Side-chain substitutions in a minibinder against the feline foamy virus integrase catalytic domain

The binder covers a largely helical surface on the integrase catalytic domain of the feline foamy virus Pro-Pol polyprotein, where nonpolar side chains lie between a basic loop and the end of the domain. All structures and outcomes here are computed, so each verdict reflects a predicted interface and not a measured affinity.

Target sequence: HPTKPFDKFYMDYIGPLPPSEGYVHVLVVVDAATGFTWLYPTKAQTSKATIKVLNHLTGLAIPKVLHSDQGSAFTSEEFAQWAKERNIQLEFSTPYHPQSSGKVERKNSEIKKLLTKLLVGRPLKWYNLISSVQLALNNTHVVSTKYTPHQLMFGID

Starting binder, 86 residues: HRLSREERRRLEEREELKIAFKIRVKRIEKEFDDALEDVRDALEEARADGDDEDAEALEEFYRLLERQKREVIRKANRAIDRRFPN

The two are predicted to dock like this:
Amino acid sequence: HPTKPFDKFYMDYIGPLPPSEGYVHVLVVVDAATGFTWLYPTKAQTSKATIKVLNHLTGLAIPKVLHSDQGSAFTSEEFAQWAKERNIQLEFSTPYHPQSSGKVERKNSEIKKLLTKLLVGRPLKWYNLISSVQLALNNTHVVSTKYTPHQLMFGID
Amino acid sequence: HRLSREERRRLEEREELKIAFKIRVKRIEKEFDDALEDVRDALEEARADGDDEDAEALEEFYRLLERQKREVIRKANRAIDRRFPN
């Protein structure tokens, strides 16, 4: 179900990765309407780490809905209270949204494949590459629209 | 062939908007240049450590970013030219 930019974000953790600057996880946040992606390295998959990242992201725009799996970082009372205080609806991947989950899972799989290709099995300093990976993801053409996620979010034709 | 005061004001506002778009394109170009530098630094480190698989992946990534930079800048400049023709 298409939405406007900033209406709904999908989020998921990738990791554990080889440690880089003490970071071992990446929180992946994707705008449902545009496919624009934010990548945030974290040291843990906890609600506190997730809230810290999302406070930074929501300083730019507050989504109506955050969609995630049922990981403990997203299902805690602490996280639910954080979302409630900001009028953000939490939505979890379950049988309720099999078609929507399939499209999101495919996009997340493409993101994970790119990251895995770049982070193959070595103590590569991937922390310093995260911004470059985010830029590349946001400038990859989406086949059905002929526009990149960056173009859809920022309107440069 | 003298422009009215209102016509001159609108022309000045249009030129200011064109400049703002050009500044945005330069920011995008800098983002790519910074990303290319980061990848080059990682590539040099992988080569120094003898990590051939990482170096190959980083070379492919570098080429991807170069292609994206060229295409994004080209499209952005063409969009500016379409919106602000002489």
């Amino acid at each position: 179900h298409p939405t406007k930019p900033f209406d709904k974000f999908y989020m998921d953790y990738i990791g554990p990765l080889p440690p880089s600057e003490g970071y071992v996880h990446v929180l992946v946040v994707v705008d449902a309407a545009t496919g624009f992606t934010w990548l945030y390295p974290t040291k843990a998959q906890t609600s506190k780490a997730t809230i810290k990242v999302l406070n930074h992201l929501t300083g730019l725009a507050i989504p109506k809905v955050l969609h995630s799996d049922q990981g403990s970082a997203f299902t805690s009372e602490e996280f639910a209270q954080w979302a409630k205080e900001r009028n953000i609806q939490l939505e979890f991947s379950t049988p309720y949204h099999p078609q929507s989950s399939g499209k999101v899972e495919r996009k997340n799989s493409e993101i994970k494949k790119l990251l895995t290709k770049l982070l193959v099995g070595r103590p590569l300093k991937w922390y310093n590459l995260i911004s470059s990976v985010q830029l590349a993801l946001n400038n990859t053409h989406v086949v059905s629209t002929k526009y990149t996620p960056h173009q859809l979010m920022f309107g440069i034709d | 062939h003298r422009l009215s005061r209102e016509e001159r004001r609108r022309l000045e506002e249009r030129e200011e908007l064109k400049i703002a778009f050009k500044i945005r394109v330069k920011r995008i170009e800098k983002e790519f240049d910074d990303a290319l530098e980061d990848v080059r630094d990682a590539l040099e480190e992988a080569r120094a450590d003898g990590d051939d698989e990482d170096a190959e992946a980083l070379e492919e990534f570098y080429r991807l970013l170069e292609r994206q930079k060229r295409e994004v800048i080209r499209k952005a400049n063409r969009a500016i030219d379409r919106r602000f023709p002489n």

Two binder helices, joined by a short loop, lie across the target's Leu118, Leu129, Ser132, Leu135, Ala136 and Asn139. The target's Lys117, Arg122 and Lys125 mark one end of this surface, and His150, Phe154 and Ile156 the other. Each candidate is made from, and compared with, the best design so far, called the working design.

1. With I28L/E45M/D51N, predicted affinity is essentially unchanged. In the first helix, Ile28 rests against the target's His150 and Ile156, whereas leucine only grazes Leu135. Met45 still lies along the target's Lys125 but cannot form glutamate's salt bridge, and Asn51 gives up a faint loop contact with the target's Arg122. These interactions appear dispensable here, and the starting design stays in place.

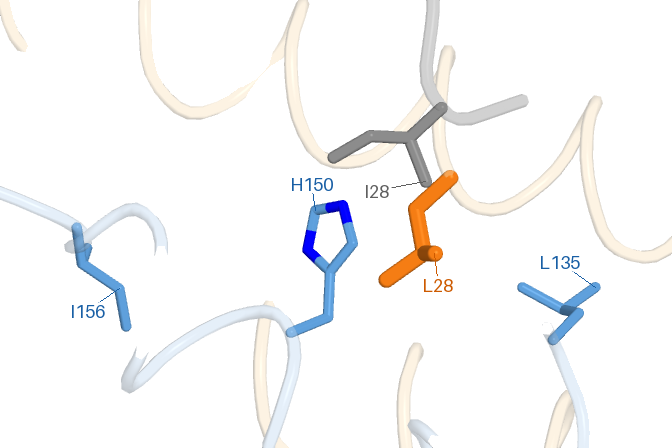
I28L is shown with target Leu135, His150 and Ile156, with the old side chain gray, the new one orange and target residues blue. Each close-up shows one of several predicted models, with close polar atoms joined by dashes; a bond that most other predictions lack is treated as absent in the text.

2. E31N/E53W/L65F is a far poorer predicted binder and is set aside. Before substitution, Glu31 meets the target's Leu135, Leu65 in the second helix meets Ala136, and Glu53 has no stable partner. The candidate cannot be placed reliably on the target. A phenyl ring may crowd the space over Ala136, although the other substitutions could be responsible.

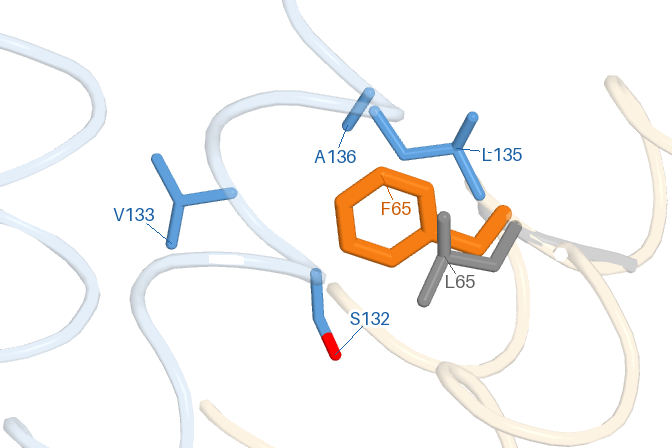
L65F is overlaid on the earlier design's pose, beside target Ser132, Val133, Leu135 and Ala136.

3. Predicted affinity falls sharply with R24V/E45L/R82K, leaving no dependable binding arrangement. Arg24 originally hydrogen-bonds to the backbone of the target's Phe154 and touches Ile156, while Arg82 only brushes Asp157. Since methionine was tolerated at position 45, losing that salt bridge is an unlikely sole cause. Valine's inability to supply Arg24's hydrogen bond is a plausible but unproven one.

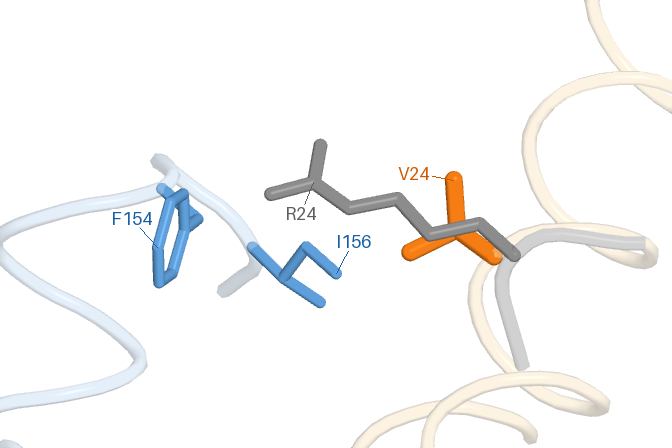
R24V is shown with target Phe154 and Ile156.

4. E45D leaves predicted binding about as strong as before and is not retained. The shorter acid keeps the salt bridge to the target's Lys125 but loses the accompanying side-chain packing. Elsewhere, binder Asp54 pairs with Arg122, and binder Lys75 loses its hydrogen bond to His141. This edge of the interface seems able to rearrange at little cost.

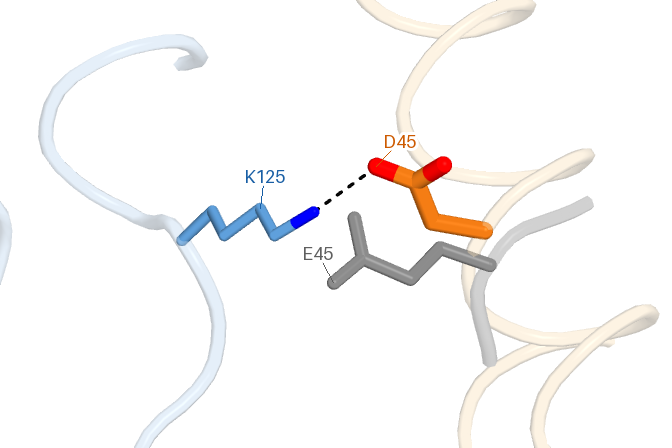
E45D is shown beside target Lys125.

5. F32T on its own makes predicted binding much weaker, and the binder's placement becomes uncertain. Phe32 projects from the first helix onto the target's Leu135 and Asn139. Threonine is small, branched and partly polar, so it probably cannot cover the same surface. This isolated substitution identifies Phe32 as an important residue.

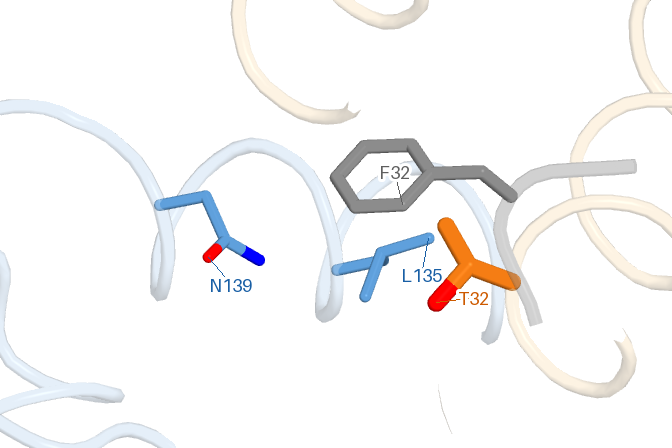
F32T is superimposed on the earlier design's pose, next to target Leu135 and Asn139.

6. For I19R/E37R/K75G, predicted affinity is higher, and this becomes the working design. Positions 19 and 37 have no lasting target contact before or after substitution. Gly75 removes lysine's hydrogen bond to the target's His141, and binder Arg24 loses its contact with Ile156. The contacts do not explain the gain, and no single substitution can be credited.

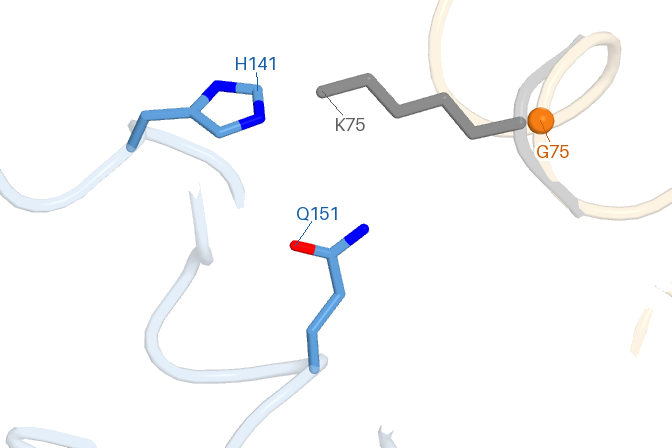
K75G is shown with target His141 and Gln151.

7. D49E makes no appreciable difference to predicted affinity and is not kept. Neither acid at this position, at the end of the first helix, engages the target steadily. Binder Arg24 regains Ile156 and binder Asp54 settles against Arg122, without evident benefit.

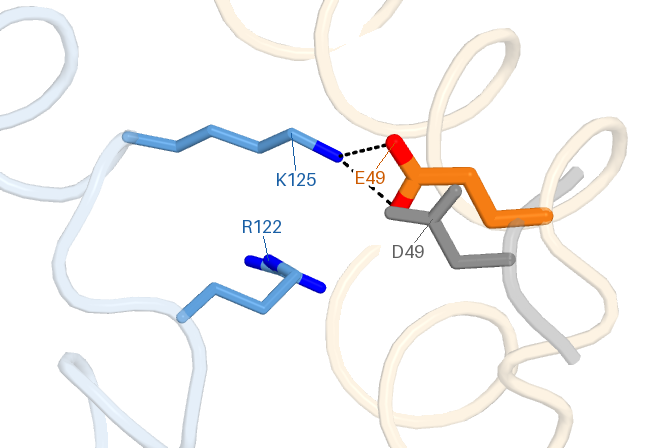
D49E is shown near target Arg122 and Lys125.

8. The modelled interface deteriorates severely with F32S/L58V/F61H, and no reliable complex emerges. In the working design, Phe61 of the second helix nestles among the target's Leu114, Leu118, Ser132, Val133 and Ala136, while Leu58 meets Leu118 and Leu124. Polar histidine and shorter valine should suit this mostly nonpolar patch less well. However, losing Phe32 could account for the result by itself.

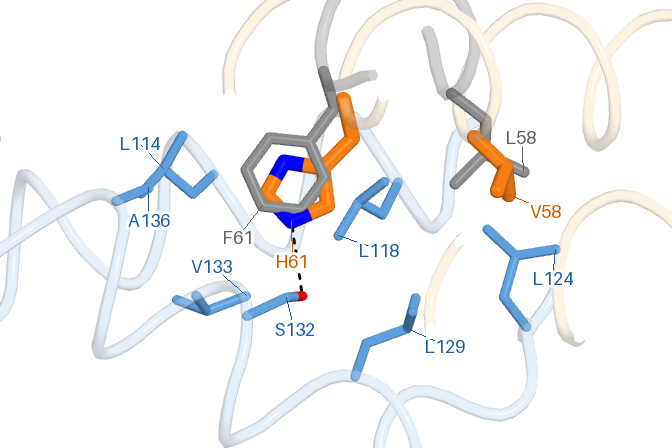
F61H and L58V are shown with target Leu114, Leu118, Leu124, Leu129, Ser132, Val133 and Ala136.

9. A76T gives a better predicted binder and is carried forward. Ala76, in the second helix, has no consistent target contact, whereas threonine just reaches the target's Ile156. Binder Leu58 meanwhile loses Leu124. The added bulk may help fill the interface's edge, but so light a touch is only a partial explanation.

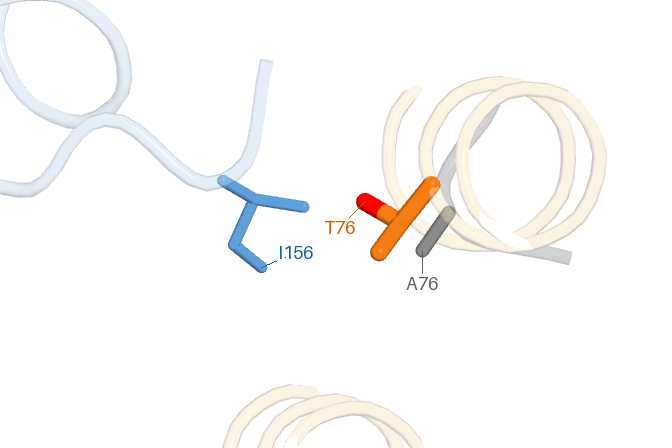
A76T is shown beside target Ile156.

10. With I28F/F32H/A35V, predicted affinity is far lower and the binder finds no dependable position. These residues occupy successive turns of the first helix: Ile28 skims the target's His150, Phe32 covers Leu135 and Asn139, and Ala35 sits against Ser132 with a backbone hydrogen bond. Histidine keeps a ring at position 32 but is smaller and more polar, which may matter, though its effect is not isolated.

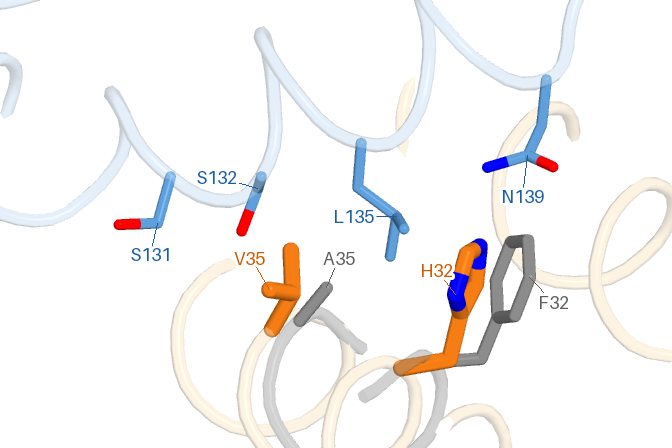
A35V and F32H are laid onto the earlier design's pose, with target Ser131, Ser132, Leu135 and Asn139.

11. F32L/E45H/R83P also yields much weaker predicted binding, with no trustworthy placement. Leucine preserves nonpolar character but lacks the flat ring that lies on the target's Leu135 and Asn139. His45 removes the acid paired with Lys125, and proline could disrupt the end of the second helix, where Arg83 has no steady target partner. The result is consistent with a need for phenylalanine, without proving it.

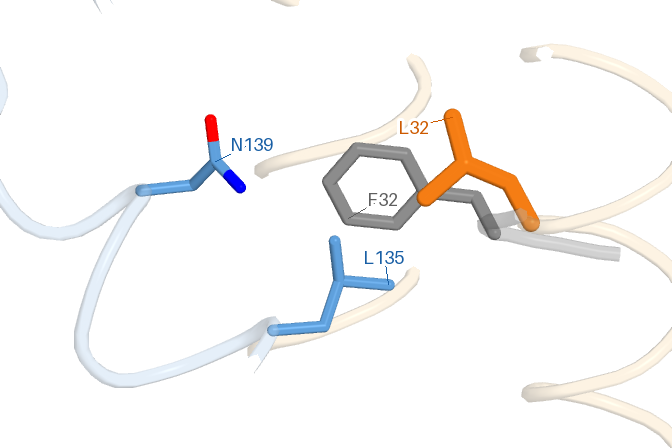
F32L is overlaid on the earlier design's pose, with target Leu135 and Asn139.

12. Predicted affinity rises with D49E/D51E/D54A, and all three enter the working design. Previously, Asp51 and Asp54 form salt bridges with the target's Arg122; now Glu49 and Glu45 do so, while Glu51 lies against Gly121 and Arg122. Ala54 lightly touches the target's Lys117, Leu118, Val120 and Arg122. Binder Ala57 gains contact with Lys117 and Leu118, although Ala42 loses Leu129. A small, uncharged residue at position 54 may let the second helix approach more closely. D49E was neutral alone earlier, so the gain probably involves the other substitutions or the combination.

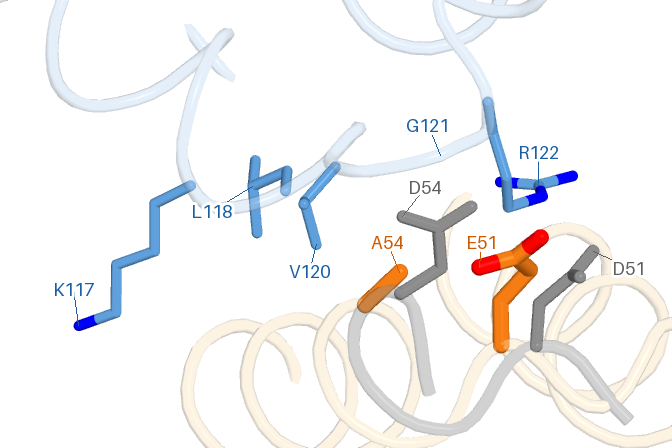
D54A and D51E are shown with target Lys117, Leu118, Val120, Gly121 and Arg122.

13. I28Y/F32Y/V39A lowers predicted affinity and is dropped. Tyr28 hydrogen-bonds to the target's His150 and reaches Ile156, while Tyr32 keeps Leu135 and exchanges packing against Asn139 for a hydrogen bond. Ala39 loses valine's faint contact with Ser132, and binder Thr76 loses Ile156. The six-membered ring may explain why this change at position 32 preserves a defined complex, but the new hydrogen bonds may not repay the cost of burying hydroxyl groups.

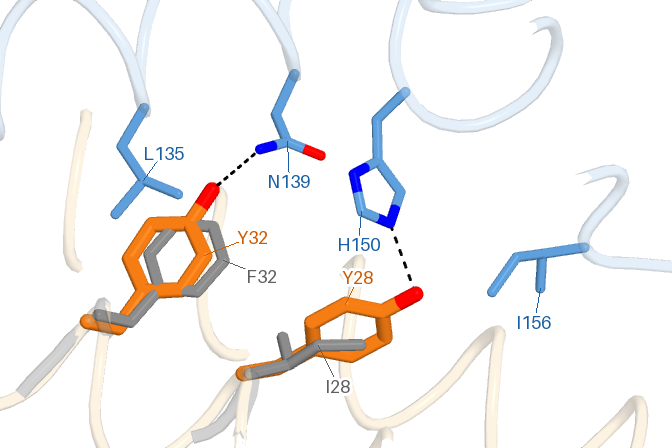
F32Y and I28Y are shown with target Leu135, Asn139, His150 and Ile156.

14. The modelled interface improves with A35R, which is adopted. Arginine retains alanine's backbone hydrogen bond and contact with the target's Ser132, and extends across Ser131 and Leu135. It forms no salt bridge, so the benefit probably comes from its long, flexible chain covering more surface. Elsewhere, binder Arg24 regains its hydrogen bond to the Phe154 backbone, Leu58 reaches Leu129, and Ile80 replaces Thr76 against Ile156.

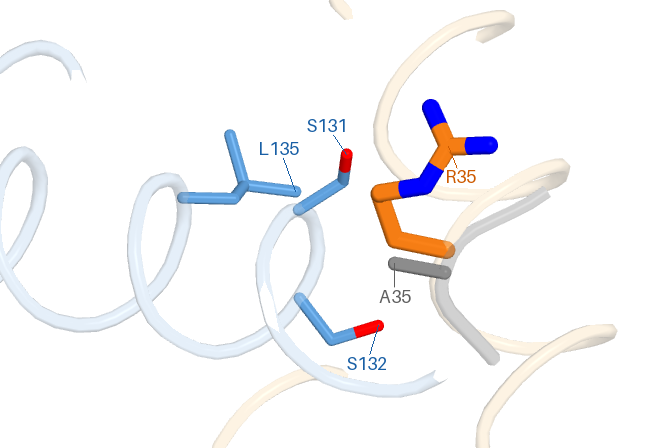
A35R is shown with target Ser131, Ser132 and Leu135.

15. A42E/E60T/L65A is a much poorer predicted binder, without a reliable placement, and is discarded. Glu42 puts a charge where alanine touches the target's nonpolar Leu129. Thr60 removes the acid paired with Lys117, and Ala65 shortens the leucine covering Leu135 and Ala136. Any of these could contribute.

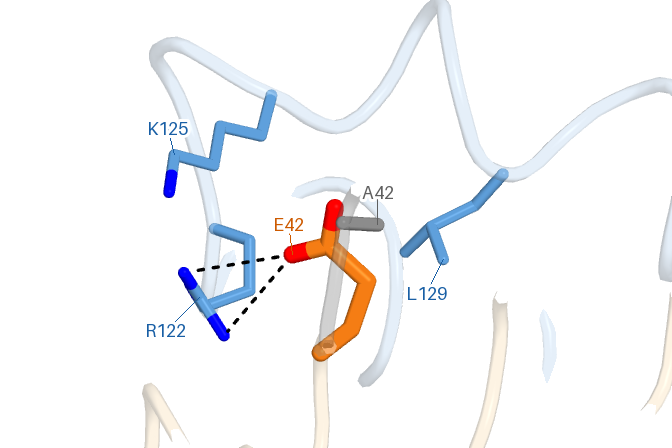
A42E is shown with target Arg122, Lys125 and Leu129.

The best design overall is candidate 14, which carries I19R/A35R/E37R/D49E/D51E/D54A/K75G/A76T. Its interface is modelled with confidence, and its predicted binding is far stronger than that of the starting design.

Final sequence: HRLSREERRRLEEREELKRAFKIRVKRIEKEFDDRLRDVRDALEEARAEGEDEAAEALEEFYRLLERQKREVIRGTNRAIDRRFPN

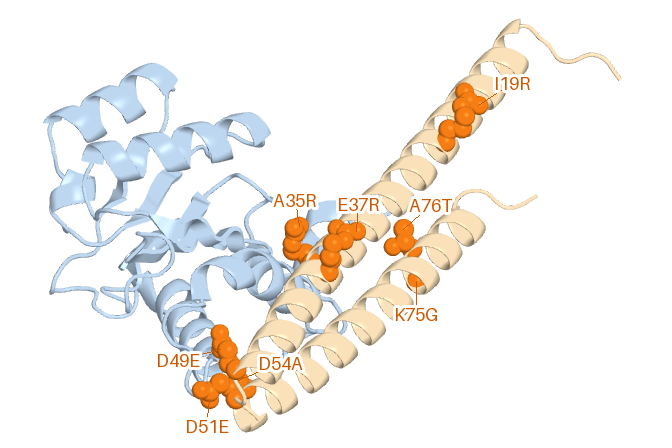
The whole final complex is shown with the target pale blue, the binder pale orange and side chains that differ from the start as orange spheres.

Against this target, the predictions favor a largely nonpolar center with acids along its basic edge. The clearest preference is for binder Phe32 over the target's Leu135 and Asn139. Binder Leu58, Phe61 and Leu65 cover the adjoining patch around Leu118, Val133 and Ala136, Ala42 fits against Leu129, and Arg24 reaches the Phe154 backbone, although none of these is varied alone. Gln68, never varied, hydrogen-bonds to the target's Ala136, Asn139 and Thr140.

The predictions also favor a long arginine at binder position 35, threonine over alanine at 76, and glutamates at 49 and 51 together with alanine at 54, beside the target's Arg122. Binder Glu45 and Glu60 pair with Lys125 and Lys117, though position 45 tolerates aspartate or methionine. They argue against shrinking Phe32 or making it polar and, less directly, against resizing Leu65, removing Arg24 or placing polar groups on the nonpolar center.